Side-chain swaps in a minibinder against a phage antirepressor domain protein

The target was a phage antirepressor N-terminal domain-containing protein from Betaproteobacteria.

Target sequence: MKHLTISIEYAGLSLPVIKNERGTELVPLKPVSDSFGLHWPSQFSRMKEDWTARFLGVCIQDIQNAGDQKREMVCIRLDRVAAYLMSLNPIKIRAAGNTTGADFLEARLNEWADALHDYETLGAAVNERHIAGQATLRAANAALKLIRAKAATVSKADRGLIDGLLQNLSRENGIPYQPDLVPSAE

Starting minibinder, 92 residues: SDDEFLERFEKLSEIEQRIIGLLFGLYWMLSDDGDEDDPKEFVKKYFGKKAKKFKEIGRAFLDAIKKAGRKLSPEEAFEIALEVLPEFKSSS

Here is the predicted structure of the unmutated complex.
């Protein structure tokens, strides 16, 4: 859940996180919608659709304020905010004049495209369940690339250089690595 | 059950869940009839250079939805998304 950074603070948006009675972490959606210039009544209607509610973990919170009057606050699960953001089209948001919102979404999409690229190039050997974030994924990708280069390298000096790079990556990122004890491929 | 959809989604790996999320984004772009979206242009622009396999499954997903010739339910779209997912994991 928290492995995805849900900060949208560079666009002036602050994501309030609230807890319901069951301890579920929720994000009110209207501030997010407003930040992108979306038509809130349309977004509200979309969130009341049964399939959308199931996919995004929509929870409609009735908050009783000082007068007995209840207020609906449409929320989605914190761990589904990324899925909601992926449903937004930056092309249309930019065309409507919200350059800041479009830039933010394009950065997120670029990060997701990088993650997909890494998985496409690393193959099935990377256990996706053990990679918690993009920084960790990029470090794991770099380590696997160096391990493959070491396996193809017979020069003792070059293997030593690769071992040094792997040890630095391991130290910086908490990735376990033991240097080669013999000058042979791994 | 009412939560069968979510249970199947929650059993997917993180990368599979992200791919499904992106495919549902495309599904929503097609379903938002108020604006003429081009989800194929979206896929090409943001994923075409870096995520070739996702570009391929995104196009296959959109083509399968278009072939249906009607508005699909989320459950139907989810089943199509699951059908294209193995192509992402294929290395050939």
């Amino acid at each position: 859940m928290k492995h995805l950074t849900i900060s949208i603070e560079y666009a002036g948006l602050s994501l309030p996180v609230i807890k319901n009675e069951r301890g579920t972490e929720l994000v009110p959606l209207k501030p997010v919608s407003d930040s992108f210039g979306l038509h809130w009544p349309s977004q509200f209607s979309r969130m009341k659709e049964d399939w959308t509610a199931r996919f995004l973990g929509v929870c409609i919170q009735d908050i009783q304020n000082a007068g007995d009057q209840k207020r609906e606050m449409v929320c989605i699960r914190l761990d589904r905010v990324a899925a909601y953001l992926m449903s937004l089209n930056p092309i249309k948001i930019r065309a409507a004049g919200n350059t800041t919102g479009a830039d933010f979404l394009e950065a997120r999409l670029n990060e997701w495209a990088d993650a997909l690229h890494d998985y496409e190039t690393l193959g099935a050997a990377v256990n996706e369940r053990h990679i918690a974030g993009q920084a960790t994924l990029r470090a794991a990708n770099a380590a696997l690339k160096l391990i493959r280069a070491k396996a193809a390298t017979v020069s003792k000096a070059d293997r030593g250089l690769i071992d040094g790079l792997l040890q630095n990556l391991s130290r910086e990122n908490g990735i376990p690595y033991q240097p080669d004890l013999v000058p042979s491929a791994e | 059950s009412d939560d069968e959809f979510l249970e199947r989604f929650e059993k997917l790996s993180e990368i599979e869940q992200r791919i499904i999320g992106l495919l549902f984004g495309l599904y929503w772009m097609l379903s938002d009839d108020g604006d003429e979206d081009d989800p194929k242009e979206f896929v090409k622009k943001y994923f075409g250079k870096k995520a070739k396999k996702f570009k391929e499954i995104g196009r296959a997903f959109l083509d399968a939805i278009k072939k249906a010739g009607r508005k699909l339910s989320p459950e139907e779209a989810f089943e199509i998304a699951l059908e294209v997912l193995p192509e992402f994991k294929s290395s050939s």

However plausible they may seem, the structures and binding effects described here were computed predictions, and none was measured.

The first candidate combined the swaps L22F and K50R. Binder L22, in helix 2, had rested against target M86, while binder K50, in helix 3, had lain along target A113 and D114, with a salt bridge to D114 and a backbone hydrogen bond to H117. What followed for predicted binding was impairment, and the starting design was retained. F22 still met M86 and R50 kept the salt bridge, but the other contacts of position 50 disappeared and the binder shifted. It gained contacts with target R77, R80 and A82, while binder F42 and Y46 left target L109 and binder F47 left target L116. The larger side chains may have displaced helix 3, although neither swap was tested alone.

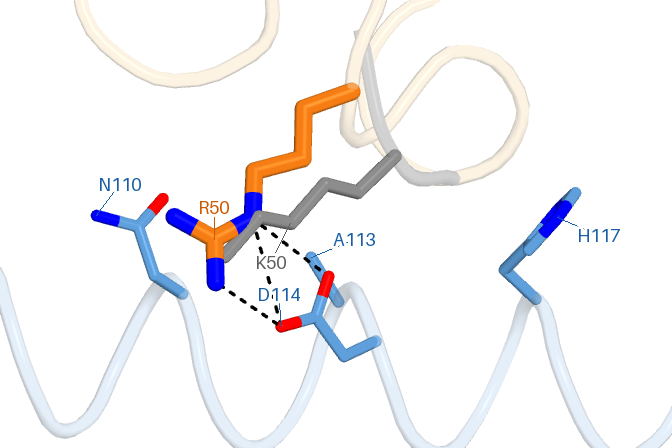
K50R beside target N110, A113, D114 and H117, with the old side chain in gray, the new one in orange and target residues in blue. Each close-up shows one of several predicted models, with close polar atoms joined by dashes; the text goes by what most predictions agree on, which may be fewer bonds.

The second candidate carried D2N, in the binder's N-terminal loop, where the aspartate had only grazed target R54. Predicted affinity worsened greatly, and the swap was dropped. The binder could not be placed on the target with confidence, so no new contacts could be assigned. The swap removed a negative charge near an arginine, but so marginal a contact did not explain so large an effect.

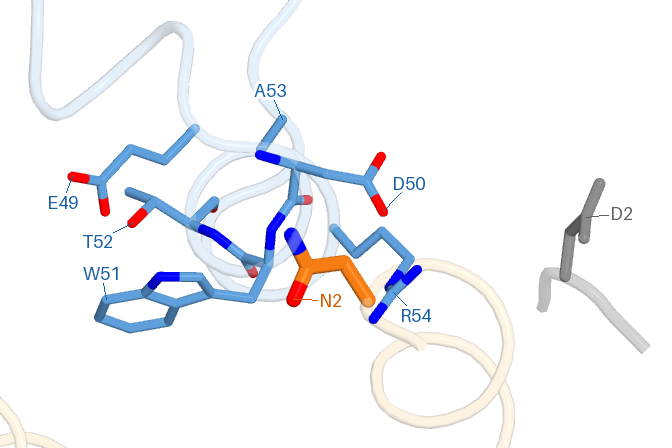
D2N overlaid on the earlier design's pose, near target E49, D50, W51, T52, A53 and R54.

The third candidate, D2L, replaced the same aspartate at the edge of target R54 with a hydrophobic residue. The effect on modelled binding was roughly neutral, and D2 stayed. The leucine lay against target D50, W51 and R54, but binder F5 lost target F55 and binder F42 lost target N89, so gains and losses may have cancelled. Because leucine is also uncharged, loss of charge alone could not account for the asparagine result.

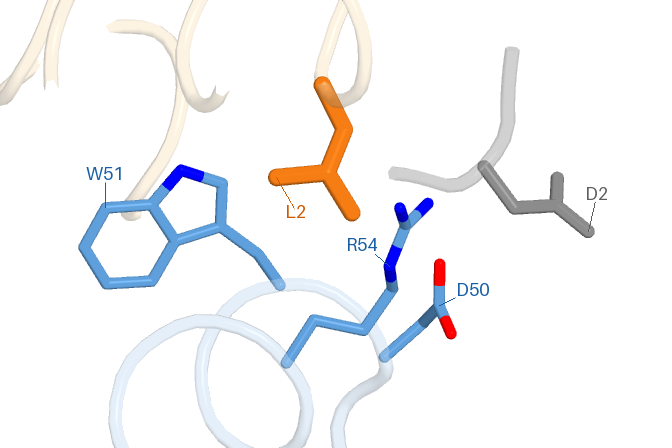
D2L with target D50, W51 and R54, the old binder superimposed on the new pose.

The fourth candidate reversed a charge with E36K, at a binder loop position that had no persistent contact with the target. Predicted binding came out stronger than for the starting design, and this became the best design so far. K36 made no lasting contact either. Elsewhere, binder F47 gained target W112 and binder I15 lost target L116. A longer-range electrostatic effect or an altered loop conformation was possible, but the contacts offered no direct explanation.

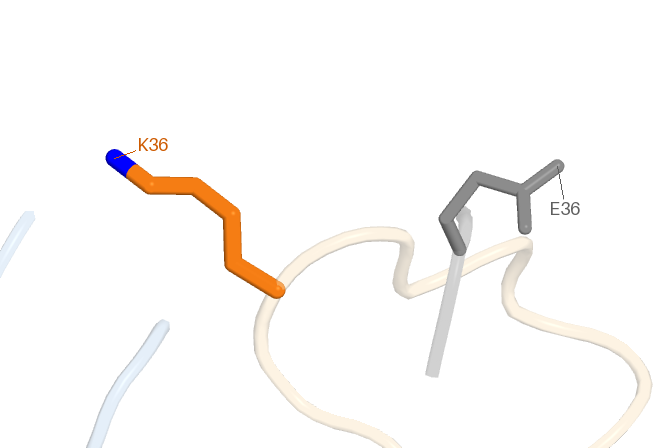
E36K with the old binder superimposed on the new pose and no target residue near enough to be drawn.

The fifth candidate added K50V and E75Q to the E36K design. Binder K50 had contacted target A113, D114 and H117, with its salt bridge and backbone hydrogen bond intact, whereas binder E75, in helix 5, had no stable partner in this design. The predicted consequence was severe impairment of binding, and both swaps were discarded. No reliable pose emerged. Valine lacks the reach and charge to pair with D114, a plausible cause, though the contribution of E75Q could not be separated.

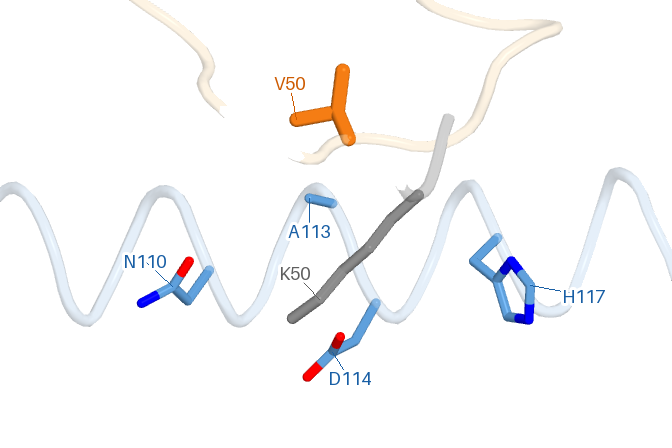
K50V overlaid on the earlier design's pose, with target N110, A113, D114 and H117.

The sixth candidate paired Y27S with E75K. Binder Y27, in helix 2, had leaned on target W51, and binder E75 again had no regular contact. Computed affinity fell sharply, and the E36K design remained in place. The modelled complex was too uncertain to yield contacts. Serine may have left W51 without an aromatic neighbour, or the new lysine may have been repelled by nearby target R54. Both candidates that altered E75 fared badly, but each carried a second swap, leaving its role unresolved.

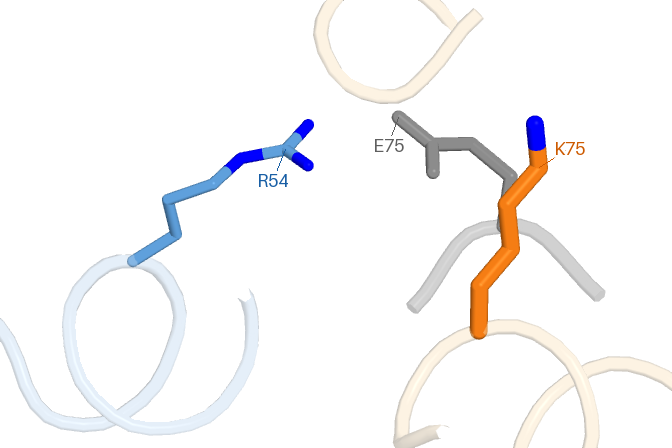
E75K overlaid on the earlier design's pose, near target R54.

The seventh candidate, F47Y, added a hydroxyl to a binder ring in helix 3 that had nestled among target M86, L109, W112, A113 and L116. The effect on predicted binding was strongly negative, and phenylalanine was kept. Tyrosine held on to W112, A113 and L116 but lost M86 and L109, and binder K50 no longer packed against target D114. This hydrophobic patch probably had neither room nor a hydrogen-bonding partner for the hydroxyl.

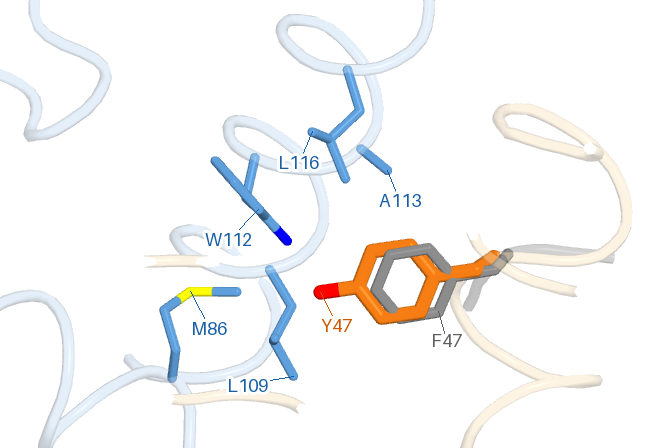
F47Y among target M86, L109, W112, A113 and L116.

The eighth candidate introduced D32S in binder helix 2, where the aspartate had made glancing contact with target R46 and S87. Modelled binding came out about equal to that of the best design so far, and the swap was not adopted. Serine had no consistent target contact, while binder D37 gained a hydrogen bond to target N89. Either the aspartate contributed little in this design or the new bond offset its loss.

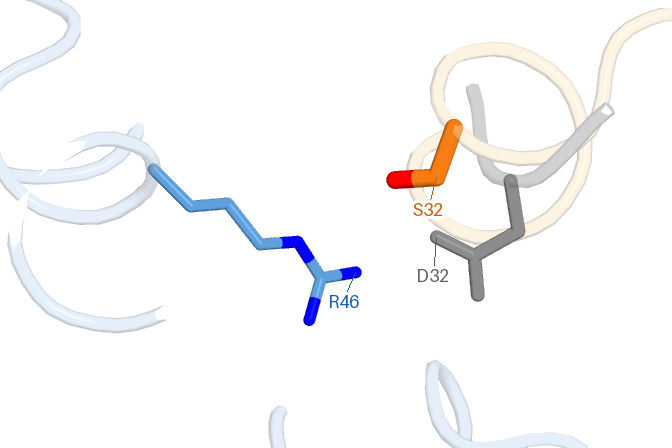
D32S near target R46, with the old binder superimposed on the new pose.

The ninth candidate changed the binder by D3E, lengthening a loop residue that had formed a salt bridge with target R54. Impaired binding was predicted, and D3 was retained. Despite its identical charge, glutamate did not hold the bridge, and binder F88 lost its contacts with target L116 and E120. The pairing with R54 seemed to depend on the shorter reach of aspartate, although this did not explain the change at F88.

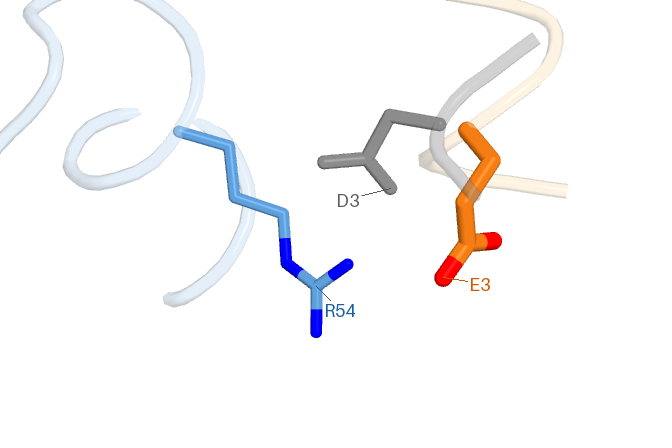
D3E beside target R54.

The tenth candidate carried G25S and K53I. Binder G25, in helix 2, had just skimmed target A83, M86 and S87, and binder K53, in helix 4, had rested on target E120 and hydrogen-bonded to it through the backbone. Predicted affinity worsened markedly, and neither swap was kept. I53 preserved both interactions, while S25 pressed against S87 and hydrogen-bonded to the backbone of M86 and S87. However, the binder moved: its F54 lost a backbone hydrogen bond to E120, and its F88 came away from target L116 and E120. Even a small side chain at position 25 may have acted as a wedge, though K53I could also have contributed.

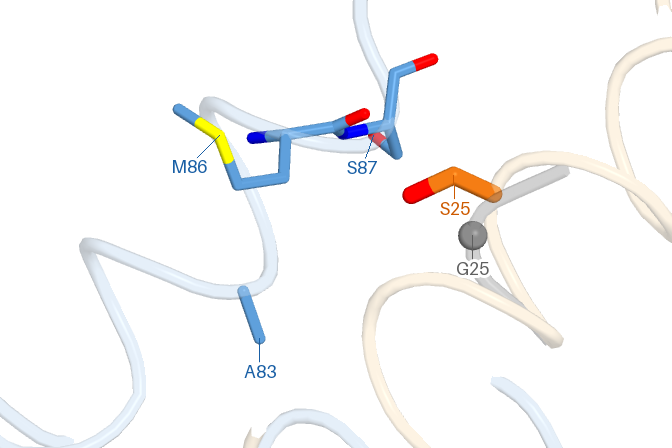
G25S with target A83, M86 and S87.

The eleventh candidate, F88H, altered a residue in binder helix 5 that had covered target L116, Y119 and E120. The computed effect on binding was negative, and the swap was set aside. Histidine made no sustained contact with the target, and a new salt bridge between binder D32 and target K92 apparently did not compensate. The smaller, more polar ring was probably a poorer match for the leucine and tyrosine surface.

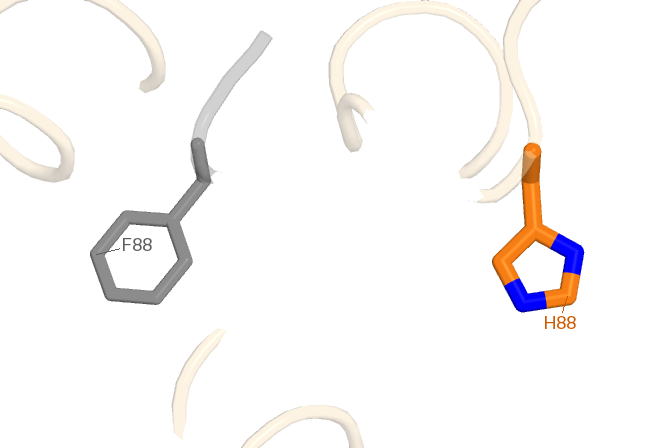
F88H with the old binder superimposed on the new pose and no target residue within drawing range.

The twelfth candidate made the swap F24Y in binder helix 2, where phenylalanine had packed against target W51 and F55. Predicted binding came out weaker than for the best design so far, which still carried only E36K. Tyrosine kept both aromatic partners, reached target S87 and hydrogen-bonded to target R46 and T52, and binder I15 regained target L116. However, binder W28 lost S87, binder F47 lost target W112, and binder E75 came close to the like-charged target D50. The new hydrogen bonds may not have repaid the cost of burying a hydroxyl and disturbing other contacts.

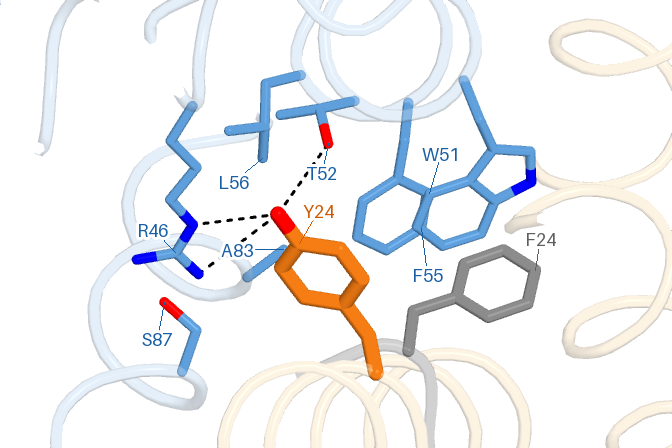
F24Y among target R46, W51, T52, F55, L56, A83 and S87.

The thirteenth candidate changed the binder by G21Q, at a helix 2 position that had scarcely reached target A83. What followed was a predicted enhancement of binding, and G21Q joined E36K in the best design so far. Glutamine fitted against target F55, R80 and A83 and hydrogen-bonded to the backbone of target D79 and A83, while binder R18 gained target A82. The side chain probably filled space that glycine had left empty, with backbone partners available to satisfy its amide.

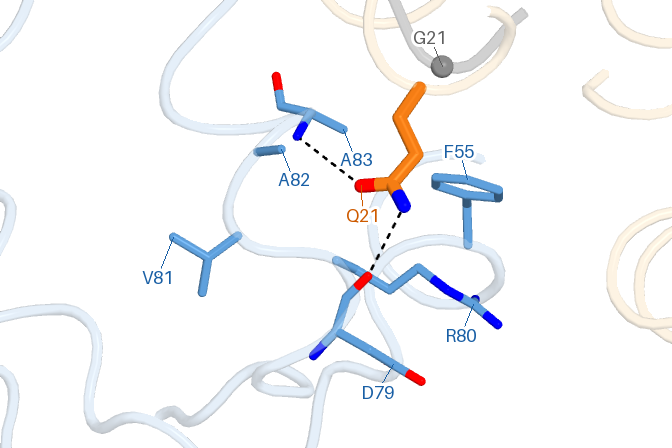
G21Q with target F55, D79, R80, V81, A82 and A83.

The fourteenth candidate combined E14L and D38E. Binder E14, in helix 2, had formed a salt bridge with target R138, and binder D38, in helix 3, another with target K92. Modelled affinity worsened, and the pair was dropped. E38 kept its bridge, packed against K92 and hydrogen-bonded to target N89, but L14 found no stable partner. Binder F42 gained N89, and binder F5 lost target F55. Loss of the R138 bridge was a likely cause, although the swaps were not separated.

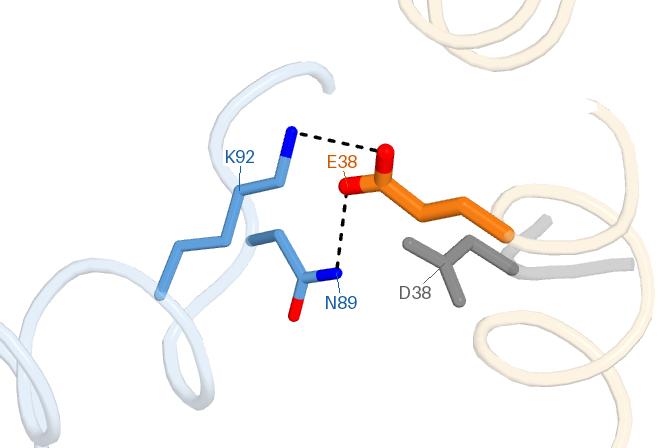
D38E beside target N89 and K92.

The fifteenth candidate placed two leucines in binder helix 3, D38L and F42L. D38 had paired with target K92, and F42 had lain against target M86, P90 and L109. The effect on predicted binding was positive, and both swaps were carried forward. L38 now rested on target N89 and L42 on target I91. Binder F5, I15 and R18 gained target W51, L116 and W112, respectively, while binder Y27 and W28 lost W51 and binder M29 lost N89. The leucines may have suited the target loop around N89 and let the binder settle differently, but the benefit could be assigned only to the pair.

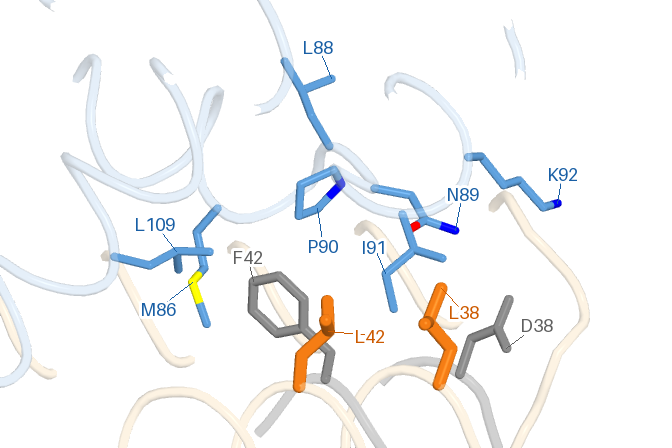
F42L and D38L with target M86, L88, N89, P90, I91, K92 and L109.

The sixteenth candidate, W28L, shrank a residue in binder helix 2 that had spanned target R46, M47, T52, L56, A83, Y84 and S87. Computed binding came out weaker than for the best design so far, and tryptophan was retained. Leucine kept only the packing against S87 and made a backbone hydrogen bond to R46, while binder D2 and F5 lost their contacts with target R54. It was probably too small to fill the broad site occupied by the indole ring.

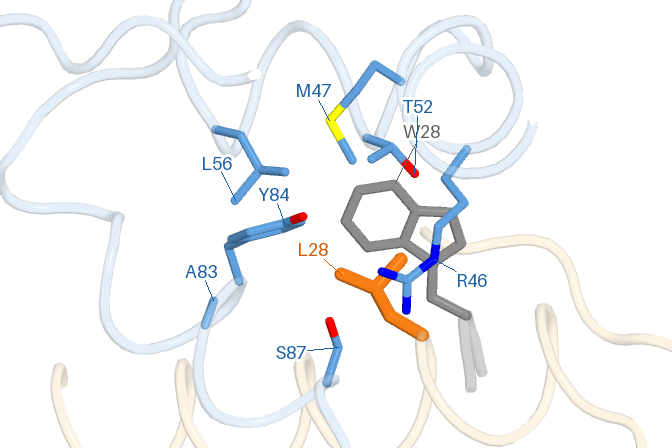
W28L among target R46, M47, T52, L56, A83, Y84 and S87.

The best design overall was the fifteenth candidate, which carried G21Q, E36K, D38L and F42L. Its interface was modelled with confidence, and it was predicted to bind far better than the starting design.

Final sequence: SDDEFLERFEKLSEIEQRIIQLLFGLYWMLSDDGDKDLPKELVKKYFGKKAKKFKEIGRAFLDAIKKAGRKLSPEEAFEIALEVLPEFKSSS

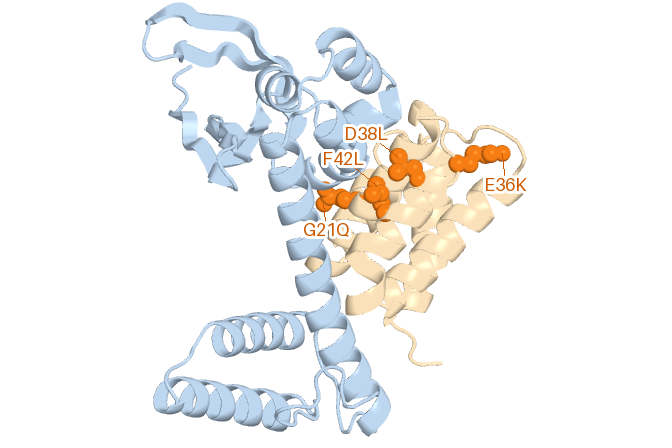
The whole final complex, with the target in pale blue, the binder in pale orange and side chains that differ from the start as orange spheres.

Taken together, the predictions favored large hydrophobic binder residues on two target surfaces. On one, binder F24 and W28 occupied the region around target W51, F55, L56 and A83. On the other, binder F47 lay among target M86, L109, W112 and L116, with binder F88 over target L116 and Y119. They also favored a glutamine at binder position 21 that reached the target backbone, leucines together at 38 and 42, and, for unclear reasons, lysine at 36. Polar contacts completed the preferred interface: binder D3 paired with target R54, binder K50 with target D114, and the backbone of binder residues 52 to 54 with target E120.

The predictions disfavored hydroxyls on binder F24 and F47, smaller replacements for W28 and F88, a longer acid at position 3 and asparagine at position 2. Less certainly, since the evidence came from paired swaps, they favored keeping binder E14, L22, G25, Y27, K50, K53 and E75. Added hydrogen bonds alone did not ensure better predicted binding, and the favored polar addition was the one that filled apparently vacant space without displacing existing contacts.